An arginine projects from a helix on our target, a bacterial antibiotic biosynthesis monooxygenase, amid small and nonpolar neighbours. We approach this surface with an 82-residue helical minibinder. All structures and binding effects here are computed predictions, not measurements.

The target: MIVEIAELRVDPARHEEFGQALTQAVADVLSKAGGYRGHSILACMETPGRYVLQVNWETLEDHTVGFRESPAFAQWRAIIGPYFAQAPHVEHFVVKDARAN

The starting binder: QSAIERISERFKVPPPTLRAFVRELRSLERRLREAREEHARGGEDDREEEYYAREIEHFLRALRKVLKVPRSEARLLIALLQ

Modelled complex:
């Protein structure tokens, strides 16, 4: 299990439109990908138009090979790519500690 | 009949979906061109250029899978994505 962290920057004037498009793209496309294990969409309170998409993947390769080289990636990119004002910054993490109360 | 309509009929992908794919590819190509021009004007960081070049490669690979384009049909895909 790994966590993808994607920082996404869009025009602040389009932040509500983007938030809706991203939510729909996860529901229609990303959530159906092999190895997908959940997500969070975070809208930065201090900086309008700054988002973090957090995705849990079973393996790194489920994201970097499975999803990114699949037909689904084309659909994903076509929906959300037009909104990006800057190149997204994407990194992957191994969870070292987590708790549910 | 446009290339989009031919590809739509042949590969059973709705025309609006194909138009969205073409629009995004053209946007990525424009952004790559702009990043290259900025680097040529003395920019020291080529991260934007590398990002868009890699995204175009991944996007084209994904599109070939969506369309299931055999080698003999590659010219239609190229015409669409010019």
């Amino acid at each position: 299990m790994i966590v993808e962290i994607a920082e996404l920057r869009v025009d602040p004037a389009r932040h509500e439109e983007f938030g809706q498009a991203l939510t729909q793209a996860v529901a229609d496309v990303l959530s159906k990908a092999g190895g997908y294990r959940g997500h969070s969409i975070l809208a930065c309170m201090e900086t309008p138009g700054r988002y973090v998409l957090q995705v849990n993947w079973e393996t790194l390769e489920d994201h970097t090979v499975g999803f990114r080289e699949s037909p689904a990636f084309a659909q994903w990119r076509a929906i959300i790519g037009p909104y990006f004002a800057q190149a997204p910054h994407v990194e992957h993490f191994v969870v070292k500690d987590a708790r549910a109360n | 009949q446009s290339a989009i309509e031919r590809i739509s009929e042949r590969f059973k992908v709705p025309p609006p979906t194909l138009r969205a794919f073409v629009r995004e590819l053209r946007s990525l190509e424009r952004r790559l061109r702009e990043a290259r021009e900025e680097h040529a004007r003395g920019g020291e960081d080529d991260r934007e250029e590398e990002y868009y070049a890699r995204e175009i490669e991944h996007f084209l690979r994904a599109l070939r899978k969506v369309l299931k384009v055999p080698r003999s049909e590659a010219r239609l895909l190229i015409a669409l994505l010019q």

That arginine is the target's R77. The site runs from R68 and E69 along the helix, into a loop spanning F84 to P88, and the binder faces it with helices 2 and 3. Mutations always belong to the binder, and each variant is built on the best design so far, which we call the baseline.

## E55Y and R61L

We begin on helix 3, where E55 forms salt bridges with the target's R68 and R77, and R61 forms one with its E69. So here's the deal with E55Y and R61L: the variant is predicted to bind worse.

It has no reliable placement on the target. Losing complementary charges is a likely cause, though we cannot divide the blame.

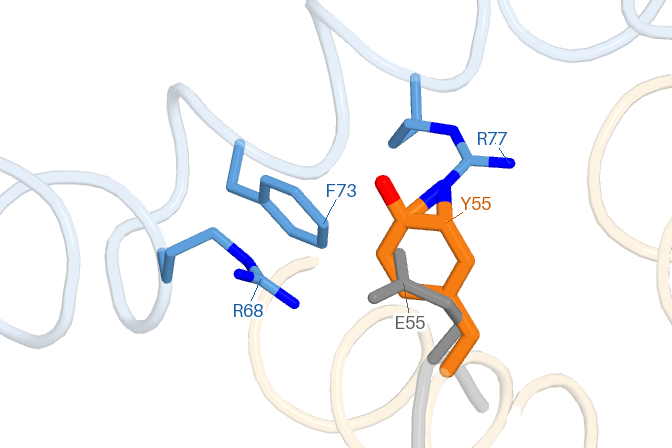
E55Y near the target's R68, F73 and R77, with the old side chain gray, the new one orange and target residues blue. Throughout, dashed lines are the polar contacts of just the one model drawn; some don't hold up in repeat predictions, and the text doesn't count them.

## K65Y

The binder's K65 lies against the target's E69 and P71 and hydrogen bonds to the E69 backbone. On this prediction, K65Y would make binding weaker.

The docking becomes uncertain. A rigid, neutral ring is probably a poor substitute for a flexible, positive chain beside a glutamate.

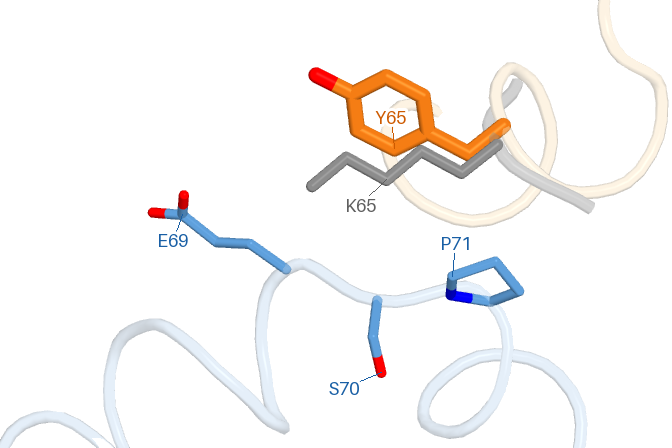
K65Y beside the target's E69, S70 and P71.

## E48Y and Y52V

Early in helix 3, E48 and Y52 both rest against A87 in the target's loop. Against the baseline, E48Y with Y52V lowers predicted affinity sharply.

No dependable arrangement emerges. One side chain grows while the other shrinks, and either could spoil the fit around the loop.

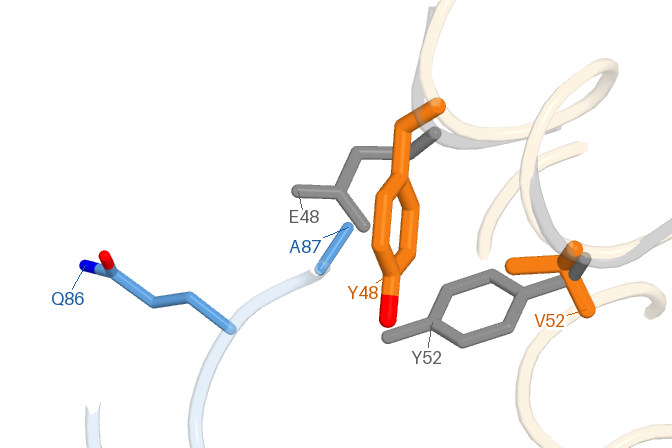
E48Y and Y52V, overlaid on the earlier design's pose, with the target's Q86 and A87.

## A40R

A40, on helix 2, has no lasting contact with the target. With A40R, predicted binding moves in neither direction to speak of.

The arginine finds no partner either, and the starting design remains our baseline.

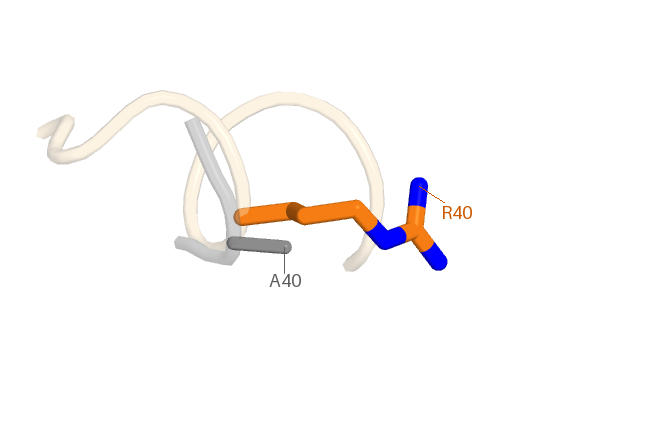
A40R, with no target residue close enough to draw.

## E48L

Now E48, which leans on the target's A87, changes alone. Note that E48L is expected to weaken the complex.

We get no trustworthy view of the interface. Leucine might seem a natural neighbour for alanine, but the loop also offers polar backbone groups, which may suit glutamate better.

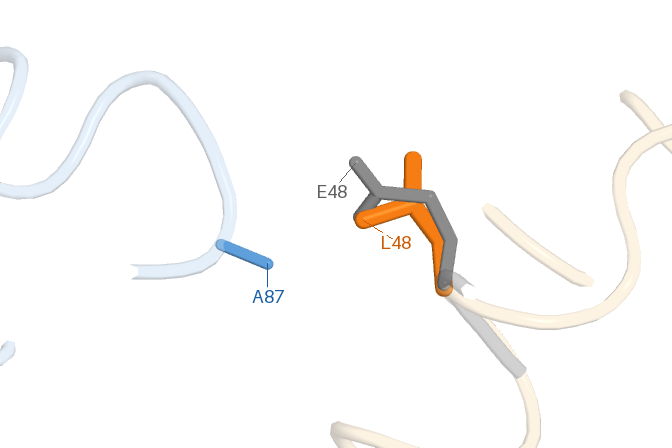
E48L next to the target's A87.

## E24R, F59D and L63E

E24 makes a salt bridge with the target's R77 and touches A78 and G81. F59 lies against A74 and R77, while L63 grazes A74. Should E24R, F59D and L63E be made, predicted recognition deteriorates badly.

The binder has no clear seat. Plausibly the new arginine repels R77, and the two acids are costly to bury near A74.

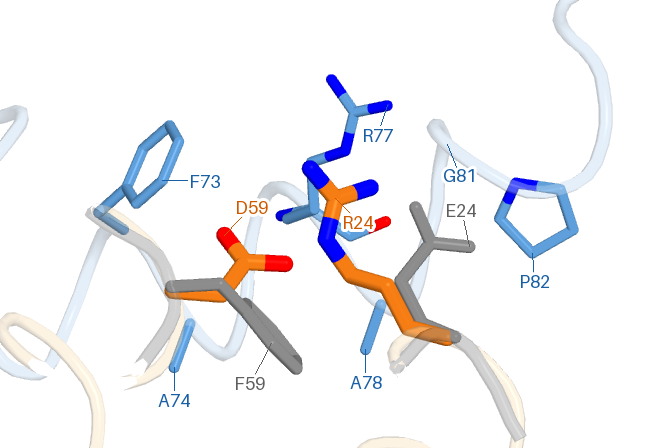
E24R and F59D, overlaid on the earlier design's pose, near the target's A74, R77 and A78.

## E24S, L28W and F59Q

E24 and F59 both meet the target's R77, and L28 just brushes it. Here's how E24S, L28W and F59Q fare together: modelled binding is worse.

The placement is again unreliable. Serine cannot supply the salt bridge and tryptophan may crowd the arginine, but no single mutation is isolated.

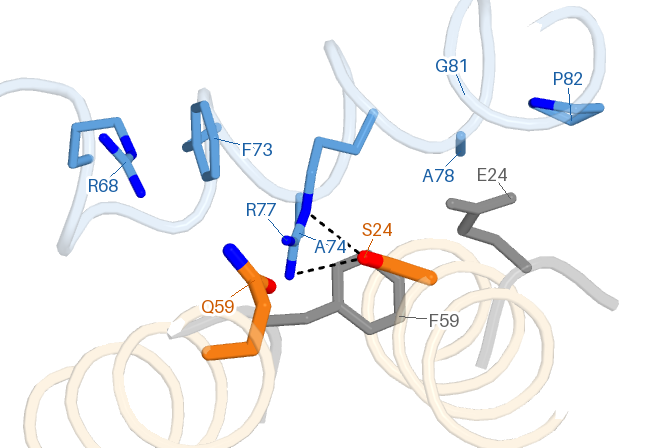
F59Q and E24S around the target's F73, A74 and R77.

## S27N, L60I and K65R

S27 and L60 make no steady contact, while K65 touches the target's P71 and bonds to the E69 backbone. On this prediction, S27N, L60I and K65R would make binding stronger.

R65 preserves the lysine's contacts and, unlike tyrosine, its charge. N27 just reaches the target's G81 and P82, while I60 stays out of contact. The binder's R31 also gains a hydrogen bond to the A85 backbone. A closer fit along the loop may help, but the credit is shared, and all three enter the baseline.

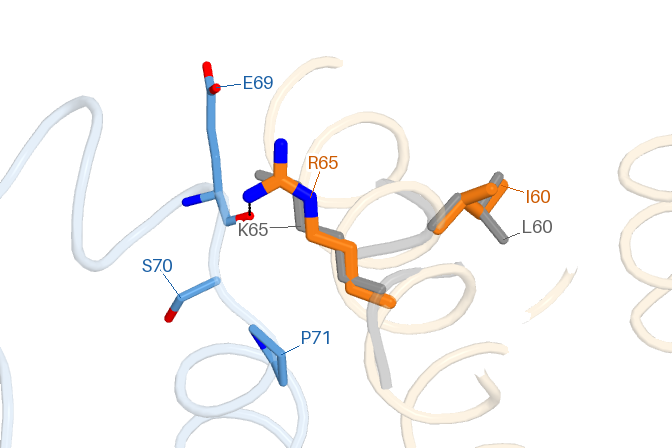
K65R and L60I, with the target's E69, S70 and P71.

## A62V and V66L

Late in helix 3, A62 touches the target's F73 and A74, and V66 touches P71. Relative to the baseline, A62V with V66L raises predicted affinity.

V62 now meets E69, and L66 stays on P71 as R65 leaves it. The binder's H58 gains a hydrogen bond to the R68 backbone. Larger nonpolar side chains probably fill this end of the interface better. We keep both.

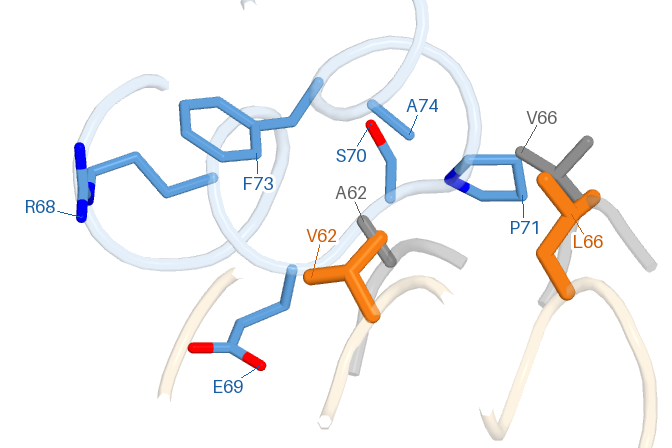
A62V and V66L facing the target's E69, P71, F73 and A74.

## T17I

T17, near the start of helix 2, has no regular partner on the target. For T17I, the direction of predicted binding is upward.

Isoleucine reaches the target's P71 and Q75. Nearby, the binder's A20 gains A74 and Q75 and R23 gains A78, while F21 gives up Q75 and A78, and E24 gives up A78. Replacing a hydroxyl with hydrocarbon seems to extend the nonpolar contact and resettle the helix. This single mutation joins the baseline.

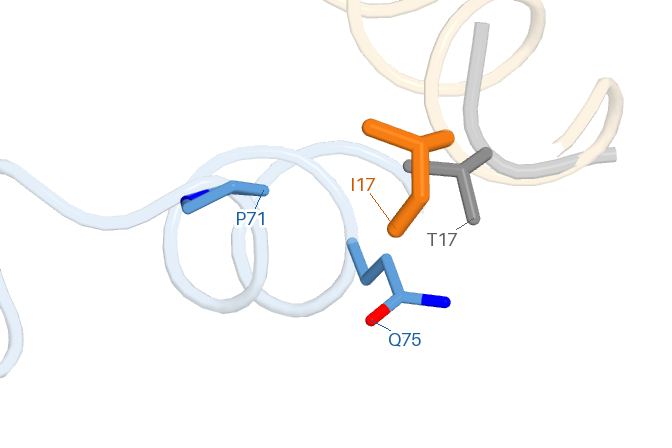
T17I near the target's P71 and Q75, with the old binder overlaid on the new pose.

## E24D

The binder's E24 lies against the target's R77 and pairs with its charge. Shortening it with E24D is expected to weaken the complex.

The salt bridge survives, D24 also touches A74 and A78, and the binder's L28 meets R77. But I17 loses P71 and Q75, and A20 loses A74. In this setting, the shorter acid may shift helix 2 at the expense of its first turns.

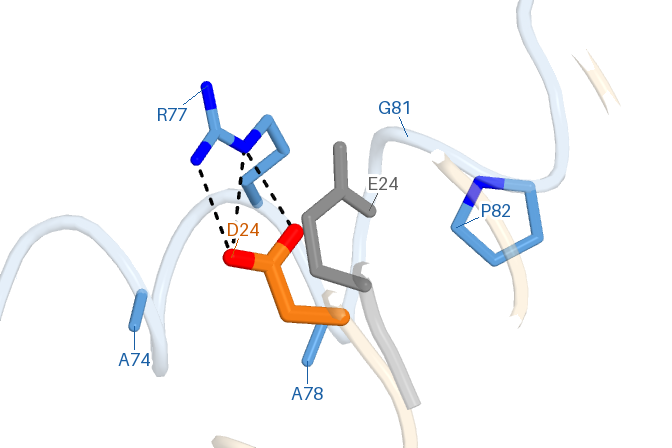
E24D among the target's A74, R77 and A78.

## R31I, F59K and V62H

R31 hydrogen bonds to the target's backbone at P82 and F84. F59 contacts F73, A74 and R77, and V62 contacts E69. Should R31I, F59K and V62H be made, recognition is predicted to deteriorate greatly.

No convincing complex appears. Isoleucine's side chain cannot make those hydrogen bonds, and lysine brings positive charge beside R77. Either could matter, as could the bulkier histidine.

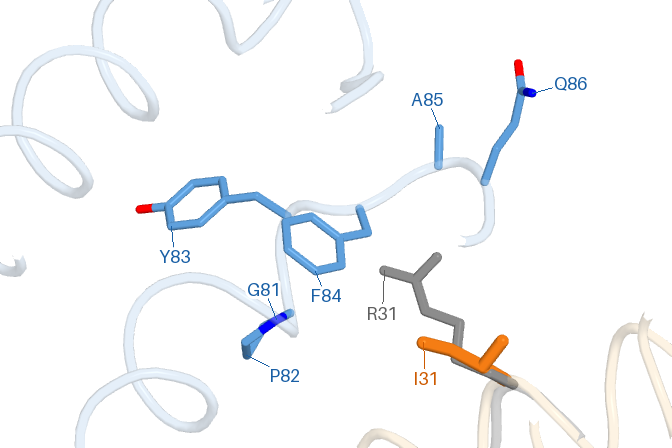
R31I, overlaid on the earlier design's pose, near the target's P82, F84 and A85.

## E24D and F59S

E24 holds its salt bridge to the target's R77, and F59 covers F73, A74 and R77. So here's the deal with E24D plus F59S: the variant is predicted to bind better.

D24 keeps the bridge, and S59 only skims R77. The binder's L28 and E55 close against that arginine and V62 reaches S70, although I17 loses P71, A20 loses A74 and R23 loosens from A78.

Since E24D alone lowered predicted affinity, F59S makes the difference in this background. Removing the ring may let the helices settle around R77. We never see F59S alone, and both mutations go forward.

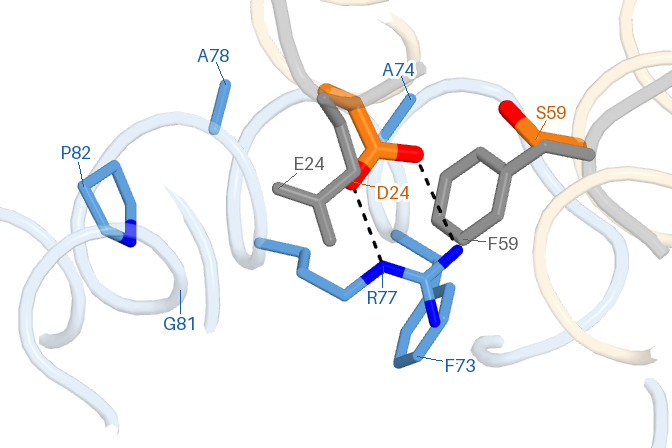
E24D and F59S around the target's F73, A74 and R77.

## R23A and E73R

The binder's R23 now just grazes the target's A78, and its E73, on helix 4, has no steady contact. On this prediction, R23A with E73R would leave binding much the same.

A23 grazes A78 too, and R73 finds no partner. I17 regains the target's P71 and R31 bonds to the A85 backbone, without a clear benefit. The baseline stands.

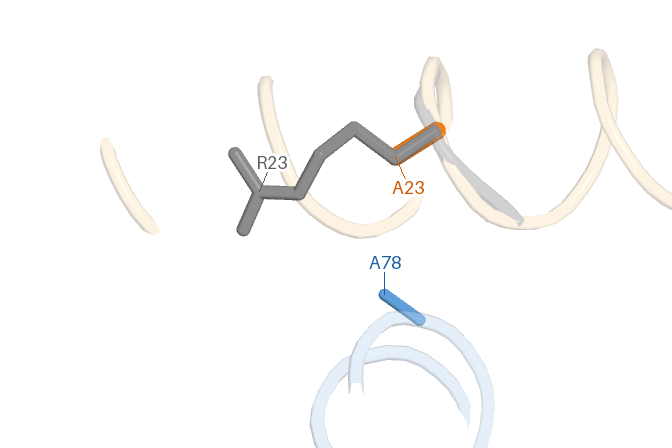
R23A beside the target's A78.

## G42E, D46G and R64A

G42 and D46 sit in a binder loop and R64 on helix 3, none engaging the target. Together, G42E, D46G and R64A keep predicted affinity near baseline.

The replacements also stay out of contact, which probably explains the indifference. We leave them behind.

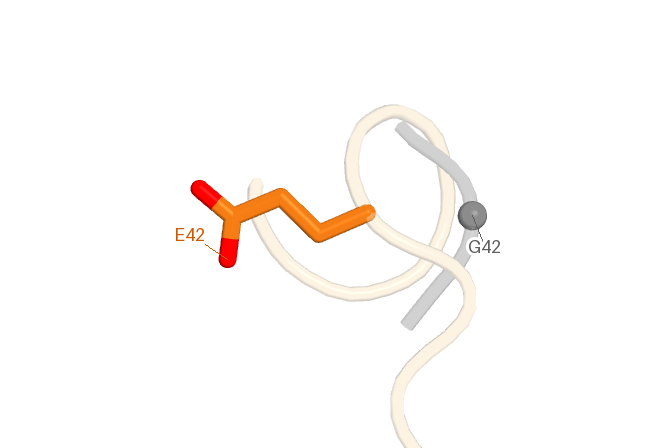
G42E, with no target residue within drawing range.

## F21Y and Y52Q

F21 nestles against the target's P71 and A74, while Y52 touches A87 and hydrogen bonds to its backbone. With F21Y and Y52Q, predicted binding heads steeply downward.

The docking can no longer be trusted. The added hydroxyl may sit badly on a nonpolar patch, and glutamine lacks tyrosine's broad ring. Both variants replacing Y52 fare very poorly, though each carries another mutation.

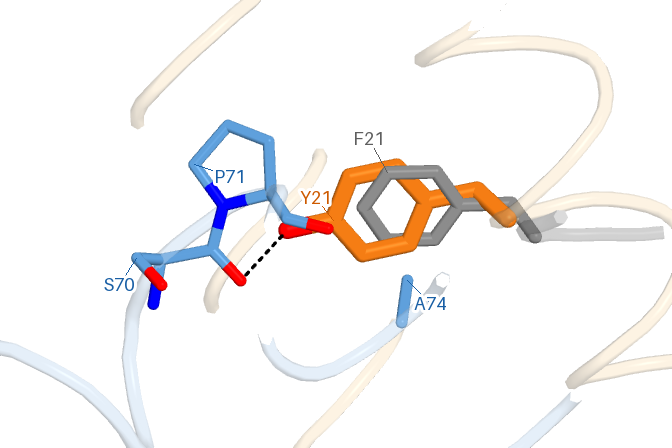
F21Y facing the target's S70, P71 and A74.

## Q1M and E73R

Neither Q1, at the binder's tip, nor E73, on helix 4, holds on to the target. Q1M with E73R is expected to leave the complex essentially unchanged.

Both new side chains remain outside the interface, and neither is kept.

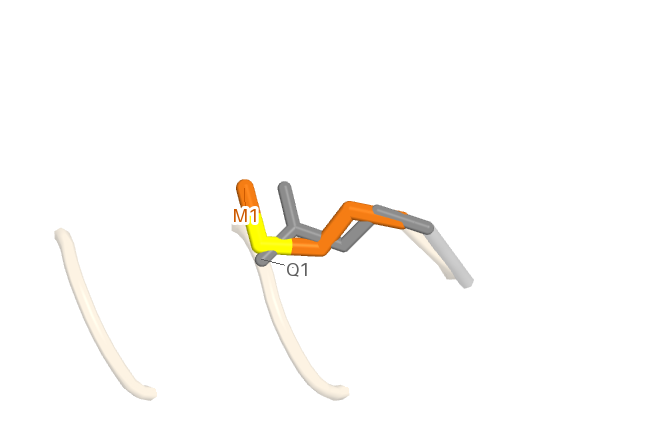
Q1M, with no target residue near enough to show.

## P16D, E50R and I56V

P16 on helix 2, and E50 and I56 on helix 3, all lack stable target contacts. Should P16D, E50R and I56V be made, predicted recognition continues about as before.

The replacements make none either. Elsewhere, I17 regains the target's P71, Y52 loses its bond to the A87 backbone, and the binder's R54 approaches the like-charged R68. These shifts may be minor or may cancel. The baseline holds.

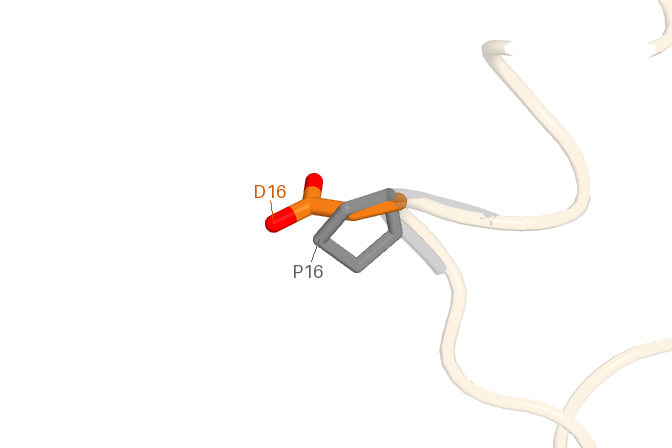
P16D, with no target residue close enough to appear.

## Q1M, P16D and E38R

Like Q1 and P16, E38 on helix 2 makes no persistent contact. Here's the result for Q1M, P16D and E38R: modelled binding is about the same.

None of the new residues engages the target. I17 touches P71 and R31 bonds to the P82 backbone, with no evident gain, so these mutations are dropped.

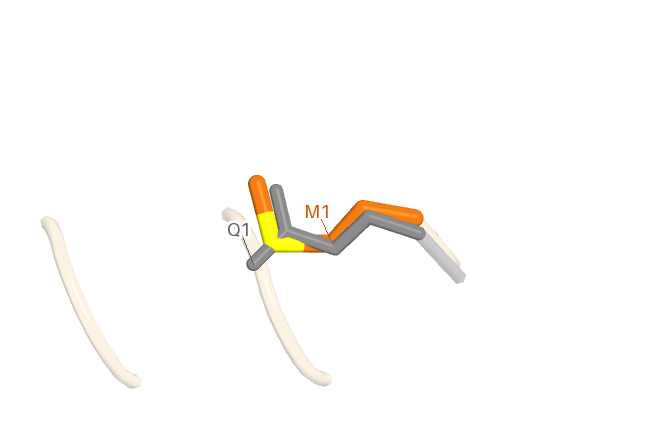
Q1M, with no target residue in view.

## What the target asks for

The best design is the one reached with E24D and F59S, which also carries T17I, S27N, L60I, A62V, K65R and V66L. Its interface is confidently modelled, and its predicted binding is far better than the start's.

The final binder: QSAIERISERFKVPPPILRAFVRDLRNLERRLREAREEHARGGEDDREEEYYAREIEHSIRVLRRLLKVPRSEARLLIALLQ

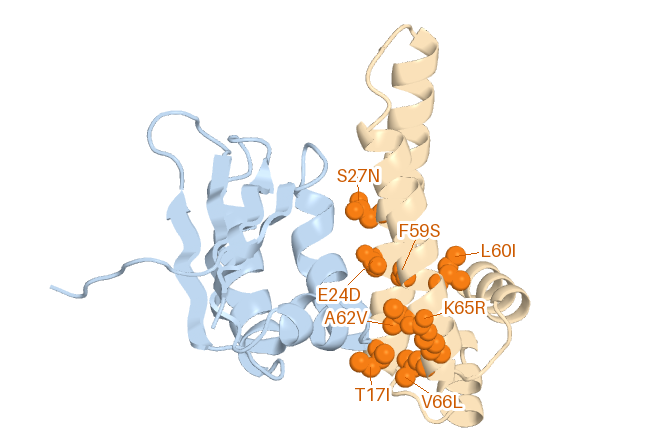
The whole final complex, with the target pale blue, the binder pale orange and side chains that differ from the start as orange spheres.

At the centre, the predictions favor acids around the target's R77. The binder's D24 and E55 form salt bridges to it, E55 also pairs with R68, and L28 lies alongside R77. The short acid at 24 is favored only together with the small serine at 59.

Around the target's P71, A74 and Q75, they favor nonpolar side chains: I17, A20, F21, V62 and L66. Next door, a flexible positive residue at 65 complements E69, and H58 bonds to the R68 backbone.

Toward the target's loop, they favor polar groups that reach backbone: N27 to G81, R31 to F84, and E48 and Y52 to A87, with the rings of Y51 and Y52 covering that end.

They disfavor tyrosine at 65 and leucine at 48. With less certainty, because the mutations come in groups, they warn against removing the acids near R77, putting positive charge beside it, or replacing F21, R31 or Y52. Variants confined to positions that remain out of contact leave predicted binding about where it was.